Designing a Minibinder for a Streptomyces lavendulae Acyl Carrier Protein

The target is acyl carrier protein from Streptomyces lavendulae: MTTEDFGEDIESIRRWVADKLIEIISELLRRDVRDVNPKTGLECELELDSIHRVELSTRISRICGISAEVEEMDDAETFGQLTEIIAQAVSTASKKRDGIRNA

The starting minibinder is: SEEEEEEAEKARRAKRRVRRIWRRAYRRAIGNEPAREALREFIRKMEPYLDDPDYLEENEAEIEESADRAVEEALRQ

Computed backbone of the complex, before any changes:
């Protein structure tokens, strides 16, 4: 899969991000995480604590090549909210690399 | 109610600021597991206070200094 595919399709970016998040969360919780959907609560259902949240944000930022300055990740309450925040950050970073500008 | 919504938002805001402090300290400790473990231990001790936004807001600077000190002491090992 090429960079061009990700730069053009936010849906593909969302799926990639979701897969990576599930992998990381499974590692942090030391169990196979299943039945995760956009409405799944990060703290109330998956039971991620502050350490898990810090570790998750750190790892996903490195994997996706986005800035650690994406502080909105700390605001996310559901899996879908987190996925969307990260996917938008990936899309924005891709646009800057391509040199796309308004006026 | 409006009061309940504002209190919930205040609590989320305070928690968010503290987690941001910890994330930055955690990143500074990259590649140093003892330093990251020291920070994790500090975060565990702070968990009961995360539902007290007034405490978090009043003590933000001390929380930041303590997290940074925990990492720095471990890095010197």
């Amino acid at each position: 899969m090429t960079t061009e595919d990700f730069g053009e399709d936010i849906e593909s970016i969302r799926r990639w991000v979701a897969d990576k998040l599930i992998e990381i969360i499974s590692e942090l919780l030391r169990r196979d995480v299943r039945d995760v959907n956009p409405k799944t609560g990060l703290e109330c259902e998956l039971e991620l604590d502050s350490i898990h949240r810090v570790e998750l944000s750190t790892r996903i930022s490195r994997i996706c090549g986005i800035s650690a300055e994406v502080e909105e990740m700390d605001d996310a309450e559901t899996f879908g909210q987190l996925t969307e925040i990260i996917a938008q950050a990936v899309s924005t970073a891709s646009k800057k690399r391509d040199g796309i500008r308004n006026a | 109610s409006e009061e309940e919504e504002e209190e919930a938002e205040k609590a989320r805001r305070a928690k968010r600021r503290v987690r941001r402090i910890w994330r930055r300290a955690y990143r500074r400790a990259i590649g140093n597991e003892p330093a990251r473990e020291a920070l994790r231990e500090f975060i565990r001790k702070m968990e009961p206070y995360l539902d007290d936004p007034d405490y978090l807001e009043e003590n933000e600077a001390e929380i930041e200094e303590s997290a940074d000190r925990a990492v720095e002491e471990a890095l010197r090992q």

All structures and binding outcomes here are computational predictions, and none comes from an experiment.

1. Problem: The baseline, meaning the best design so far, is initially the starting binder. Is its R44E mutant predicted to bind more strongly or more weakly? Solution: More weakly, so the mutation is dropped. Arg44, on the binder's second helix, rests against the target's Ile51. Glu44 loses that contact and puts a negative charge near the target's Asp49, which probably repels it. The salt bridge to the target's Glu55 also passes from binder Arg40 to Arg36.

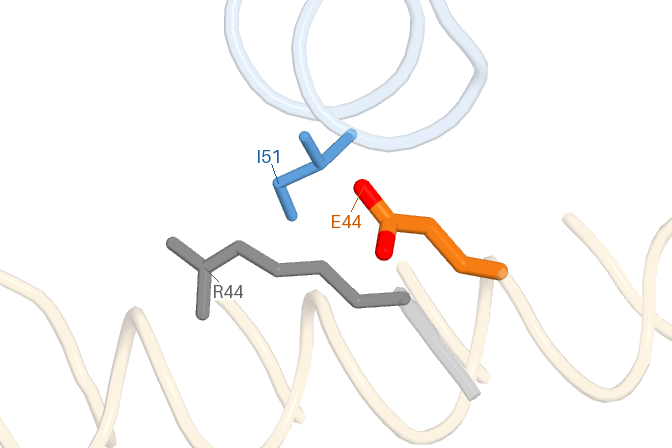
R44E near the target's Ile51, with the old side chain in gray, the new one in orange and target residues in blue. In every panel, a dashed line is a polar contact in that particular model; some don't hold up in repeat predictions, and the text doesn't count them.

2. Problem: In predicted binding, is R20K/R23Y an improvement or a regression over the baseline? Solution: A regression, and it is discarded. Both positions lie on the binder's first helix. Lys20 preserves arginine's packing and salt bridge with the target's Glu71. Tyr23 lies against the target's Ser57, Thr58 and Val70, but gives up Arg23's salt bridge to Asp74 and hydrogen bond to the Ala68 backbone. Those polar losses are the likelier cause, though the mutations are not separated.

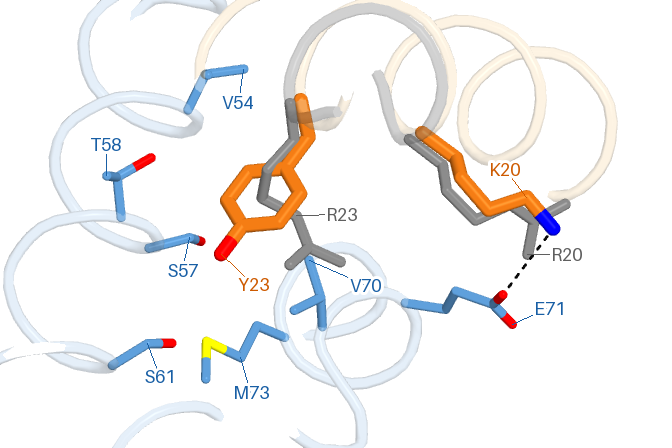
R20K/R23Y with target residues including Ser57, Thr58, Val70 and Glu71.

3. Problem: True or false: K15Q/R23K weakens predicted binding. Solution: True, and the baseline stays. On the first helix, Lys15 only grazes the target's Glu43, and Gln15 makes no lasting contact. Lys23 keeps arginine's links to the target's Ala68 backbone and Asp74, while binder Arg19 loses its hydrogen bond to the target's Ser50. Removing a positive charge near an acidic surface could matter, as could lysine's more limited hydrogen bonding, but neither mutation can be singled out.

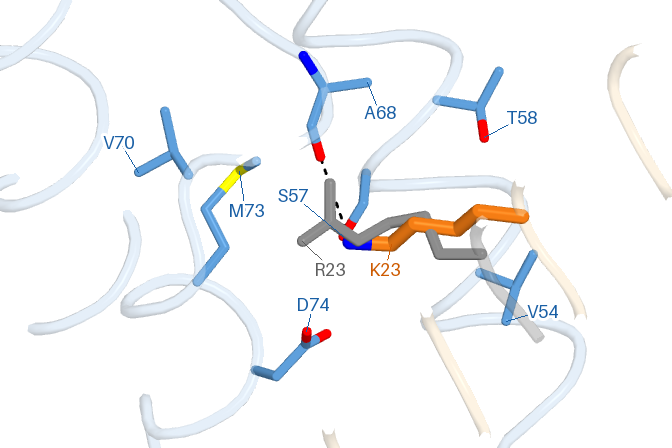
R23K with target residues including Ser57, Ala68 and Asp74.

4. Problem: Which better describes R19F in the models: a stronger binder than the baseline, or a weaker one? Solution: Neither; it binds about equally and is not kept. Arg19, on the first helix, forms a salt bridge with the target's Glu43 and a hydrogen bond with Ser50, but sits close to the positive Arg53. Phe19 instead lies against Ser50, Val54 and Asp74. Added packing and relief from repulsion may offset the lost polar bonds.

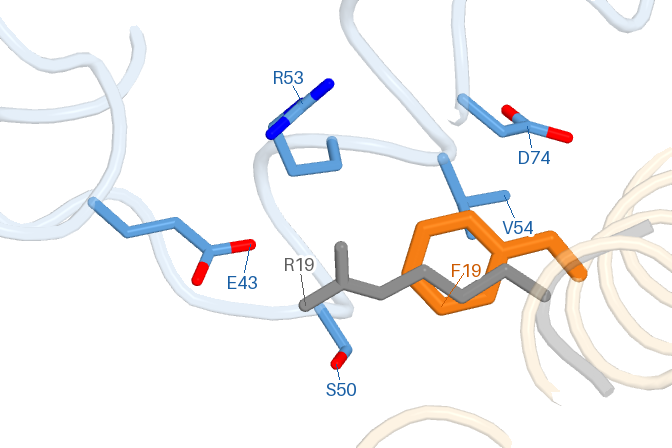
R19F with the target's Glu43, Ser50, Arg53, Val54 and Asp74.

5. Problem: Is I30E expected to be an improvement or a regression in binding? Solution: An improvement, and this mutant becomes the baseline. Ile30, in the loop after the binder's first helix, only brushes the target's Arg62. Glu30 forms a salt bridge with it. The gain probably comes from giving this positive side chain, on an otherwise largely acidic site, an oppositely charged partner.

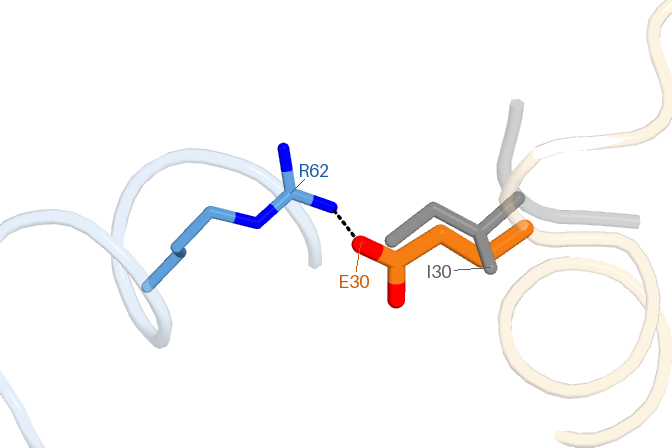
I30E beside the target's Arg62.

6. Problem: True or false: E47D is predicted to make the binder weaker. Solution: True, so Glu47 stays. From the second helix, Glu47 hydrogen-bonds to the target's Ser50, whereas Asp47 holds no stable contact. Aspartate has the same charge but is one methylene shorter, which suggests that reach is what counts here.

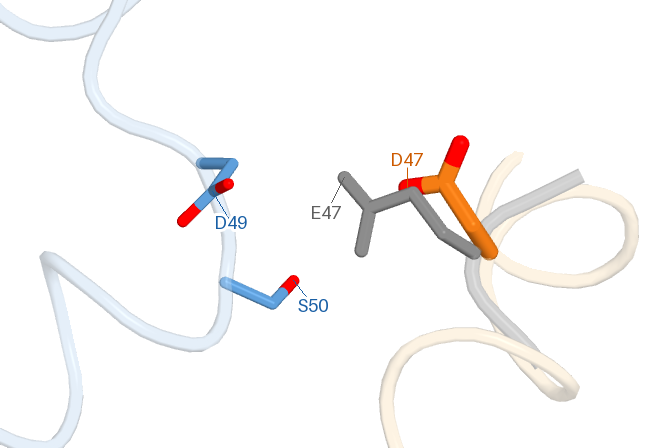
E47D with the target's Asp49 and Ser50.

7. Problem: Is R19I computed to be a stronger binder than the baseline, or a weaker one? Solution: Neither; it is roughly equivalent and is set aside. Ile19 still touches the target's Ser50, shedding both arginine's polar bonds to Glu43 and Ser50 and its unfavorable closeness to Arg53. As with phenylalanine, the benefits and costs of arginine seem to cancel.

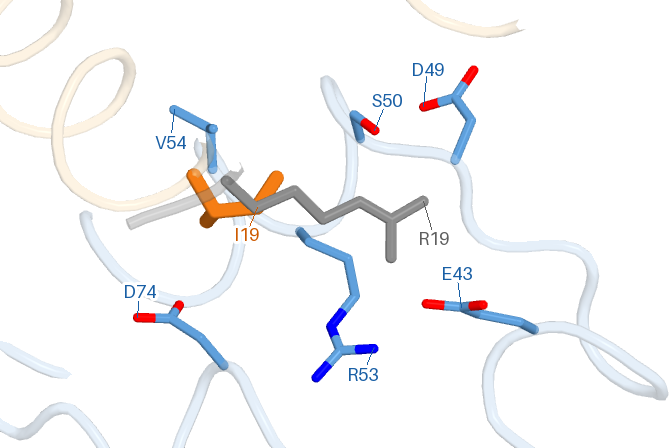
R19I with target residues including Glu43, Ser50 and Arg53.

8. Problem: For predicted binding, is R20I an improvement or a regression? Solution: Neither; it performs on par, and Arg20 stays. In the current baseline, Arg20 contacts the target's Glu71, hydrogen-bonds to its backbone, and forms salt bridges with Asp74 and Asp75. Ile20 retains only the packing against Glu71. The contacts do not explain why so large a change costs so little, although exposed salt bridges often contribute modestly.

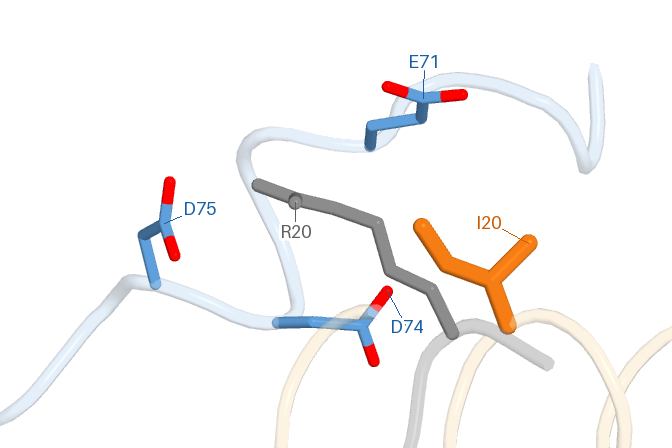
R20I with the target's Glu71, Asp74 and Asp75.

9. Problem: True or false: R27L lowers the modelled binding strength. Solution: False; binding hardly shifts, and the mutation is not adopted. Arg27, late in the first helix, leans on the target's Ala68. Leu27 does the same and also reaches Thr58. Leucine apparently substitutes for the nonpolar stem of arginine without adding anything decisive.

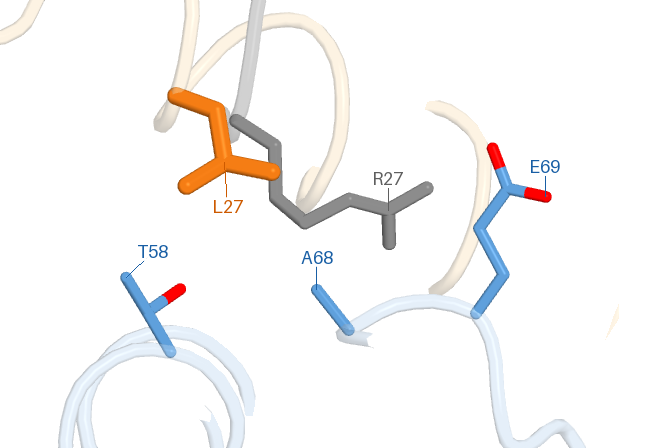
R27L with the target's Thr58, Ala68 and Glu69.

10. Problem: Which better describes E65D: a stronger predicted binder than the baseline, or a weaker one? Solution: Neither; it is about equal, and the baseline stands. Position 65 is on the binder's third helix, where neither residue has a lasting target contact. The shortening that is costly at position 47 presumably has no bond to the target to break here.

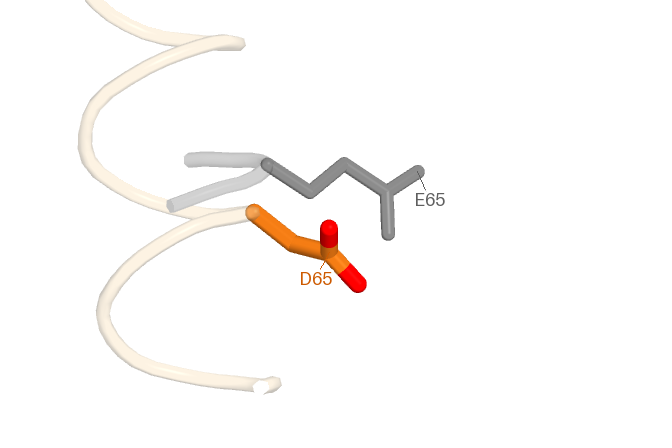
E65D, with no target residue close enough to be drawn.

11. Problem: In computed binding, is K15R/R19M an improvement or a regression? Solution: An improvement, and both mutations enter the baseline. Arg15 keeps the salt bridge that Lys15 now makes with the target's Glu43 and adds a hydrogen bond to the Asp74 backbone, although it approaches Arg53. Met19 trades arginine's polar bonds and charge repulsion for packing against the target's Arg53, Val54 and Asp74. Nearby, binder Arg23 gains a hydrogen bond to the target's Ser57, and Arg16 shifts toward Glu71. Flexible methionine may fit this patch well, but other nonpolar residues at 19 bring no gain alone, and the credit cannot be divided.

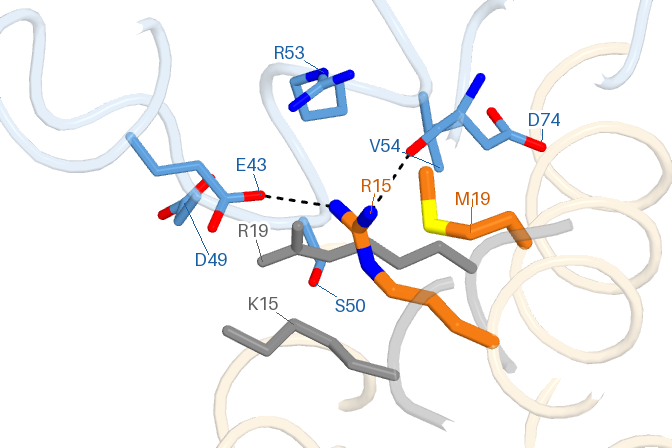
K15R/R19M with target residues including Glu43, Arg53, Val54 and Asp74.

12. Problem: True or false: R16A makes the binder weaker in the predictions. Solution: True, and by a wide margin, so it is rejected. Arg16, on the first helix, lies along the target's Glu71 and forms salt bridges with Glu71 and Asp75. Ala16 merely touches Asp74. Binder Met19 also slips off the target's Val54, and Arg23 loses its bond to Ser57. Arg16 thus appears both to anchor the helix to this acidic patch and to help position its neighbors.

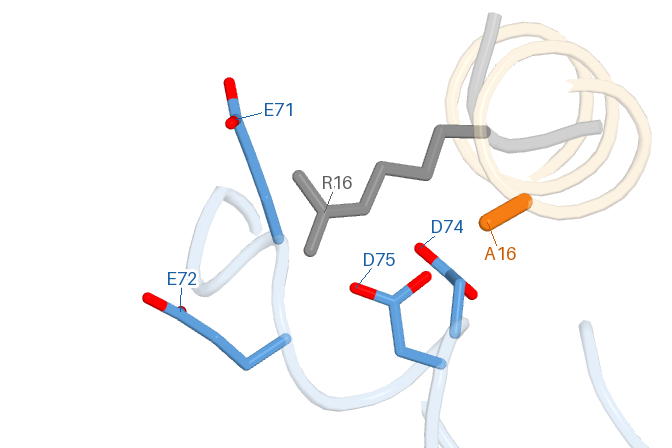
R16A with the target's Glu71, Glu72, Asp74 and Asp75.

13. Problem: Is R20K/R23A expected to be a stronger binder than the baseline, or a weaker one? Solution: A much weaker one, and it is discarded. Lys20 stays against the target's Glu71 but lacks Arg20's salt bridges to Glu69 and Glu71. Ala23 scarcely reaches Val54 and forfeits Arg23's bonds to Ser57, the Ala68 backbone and Asp74. Since position 20 tolerates isoleucine in an earlier baseline, losing Arg23 is probably the larger cost, although it is never changed alone.

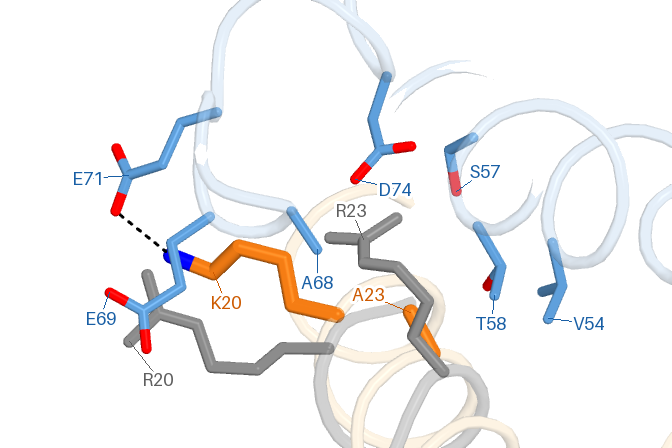
R20K/R23A with target residues including Ser57, Ala68, Glu71 and Asp74.

14. Problem: Is L50I an improvement or a regression in modelled binding? Solution: An improvement, and it joins the baseline. Whether leucine or isoleucine, this residue on the binder's second helix only skims the target's Ser50. The new contact is elsewhere, as binder Glu47 settles against the target's Asp49. The differently branched side chain may adjust local packing, but the contacts offer no firm explanation.

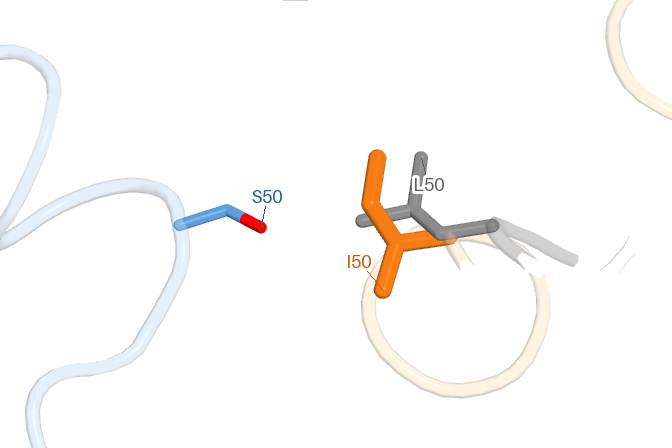
The binder's L50I mutation beside the target's Ser50.

15. Problem: True or false: E41R reduces predicted binding. Solution: False; it changes little, and Glu41 stays. Neither side chain at this second-helix position engages the target steadily, although binder Arg44 regains contact with the target's Ile51. Extra positive charge seems of little use without a partner within reach.

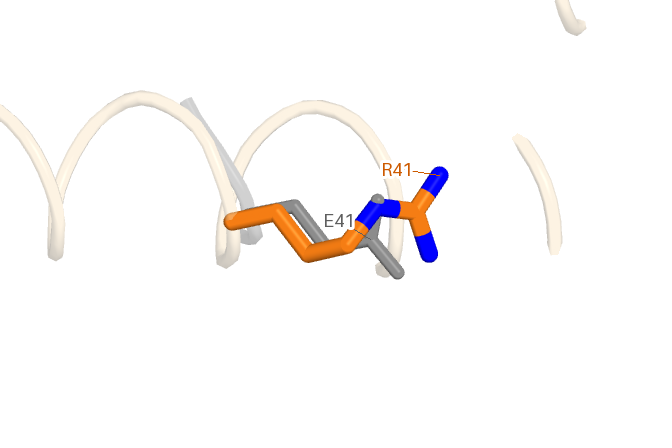
E41R, with no target residue near enough to be shown.

16. Problem: Which better describes W22M in the models: a stronger binder than the baseline, or a weaker one? Solution: Neither; it binds comparably and is not carried forward. Trp22, on the first helix, rests on the target's Ser50, while the smaller Met22 just brushes Val54. Binder Arg27 and Arg44 gain packing as Arg23 and Glu47 lose some. The large ring appears dispensable, perhaps because these shifts compensate.

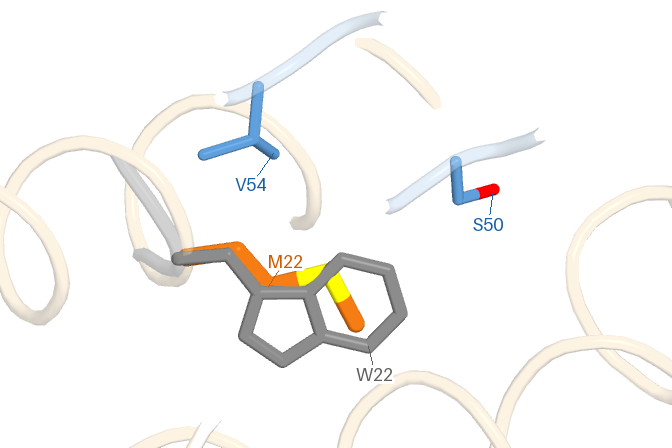
W22M with the target's Ser50 and Val54.

17. Problem: In terms of expected binding, is K45L an improvement or a regression? Solution: Neither; it is level with the baseline, which is retained. Neither Lys45 nor Leu45, on the second helix, makes a persistent target contact, which is probably why swapping a charge for a nonpolar group matters so little.

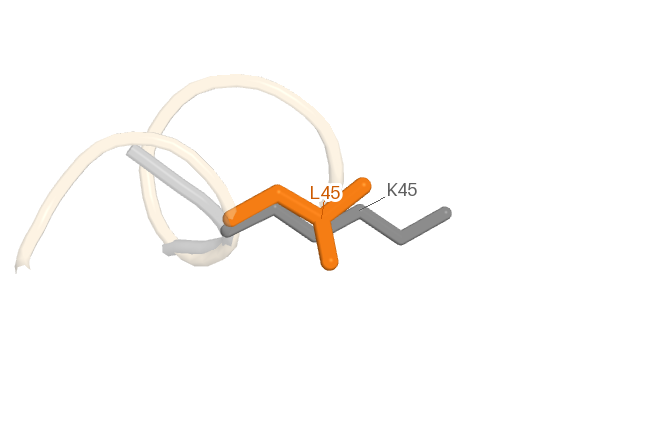
K45L, with no target residue close enough to appear.

18. Problem: True or false: R24M is predicted to weaken the binder. Solution: True, so Arg24 stays. This first-helix arginine forms a salt bridge with Glu69 in a target loop. Met24 touches Glu69 but cannot pair with its charge, the likely reason for the decline. Binder Arg27 also moves near the target's like-charged Arg62, and Glu47 loses its packing against Asp49.

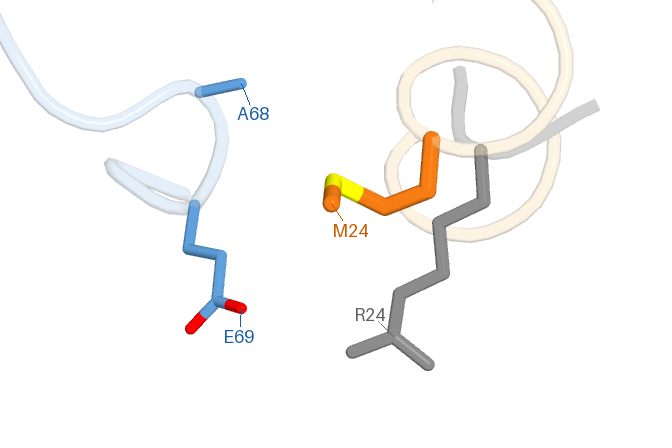
R24M with the target's Ala68 and Glu69.

19. Problem: Is R27E/K45L computed to be a stronger binder than the baseline, or a weaker one? Solution: Neither; it is about the same, and the baseline is unchanged. Arg27 now contacts the target's Ala68 and forms a salt bridge with Glu69, whereas Glu27 only grazes Thr58 and Ala68. Leu45 again has no steady target contact. Position 27 seems permissive, as it is with leucine, possibly because binder Arg24 already pairs with Glu69.

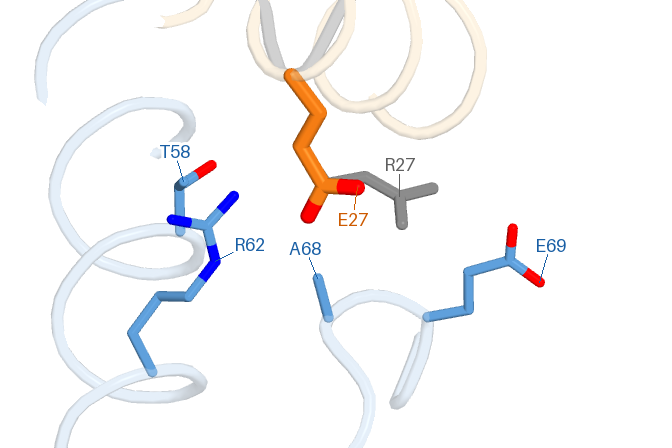
R27E with the target's Thr58, Arg62, Ala68 and Glu69.

The best design overall carries K15R/R19M/I30E/L50I. It is predicted to bind far better than the starting design, with a confidently modelled interface, and its sequence is: SEEEEEEAEKARRARRRVMRIWRRAYRRAEGNEPAREALREFIRKMEPYIDDPDYLEENEAEIEESADRAVEEALRQ

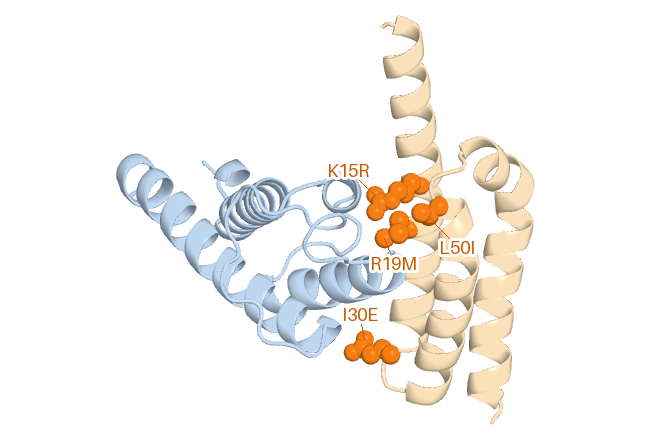
The final complex, with the target in pale blue, the binder in pale orange and the side chains that differ from the start as orange spheres.

For this target, the predictions favor long, positive side chains along the binder's first helix, facing the acidic stretch from Glu69 to Asp75. Arg16 has the clearest support, and Arg24 also helps. Arg23 bonds to the target's Ser57, Ala68 and Asp74, and every double mutant replacing it fares worse. Near the target's Arg53 and Val54, the models favor nonpolar Met19 together with Arg15, which reaches Glu43.

Acidic residues are favored where they have a specific partner: Glu30 for the target's Arg62, and full-length Glu47 for its Ser50. Isoleucine is preferred to leucine at binder position 50, for unclear reasons. Binder Tyr26, Arg40 and Ile43 cover the target's helix from Ser50 to Thr58, but are never mutated, so their importance is untested.

The predictions argue against stripping the side chains from binder positions 16 or 23, removing the charge at 24, shortening Glu47, or placing an acid at 44 near the target's Asp49. Positions 20, 22 and 27 tolerate the single substitutions tried, while changes at 41, 45 and 65, which lack steady target contact, bring no predicted gain.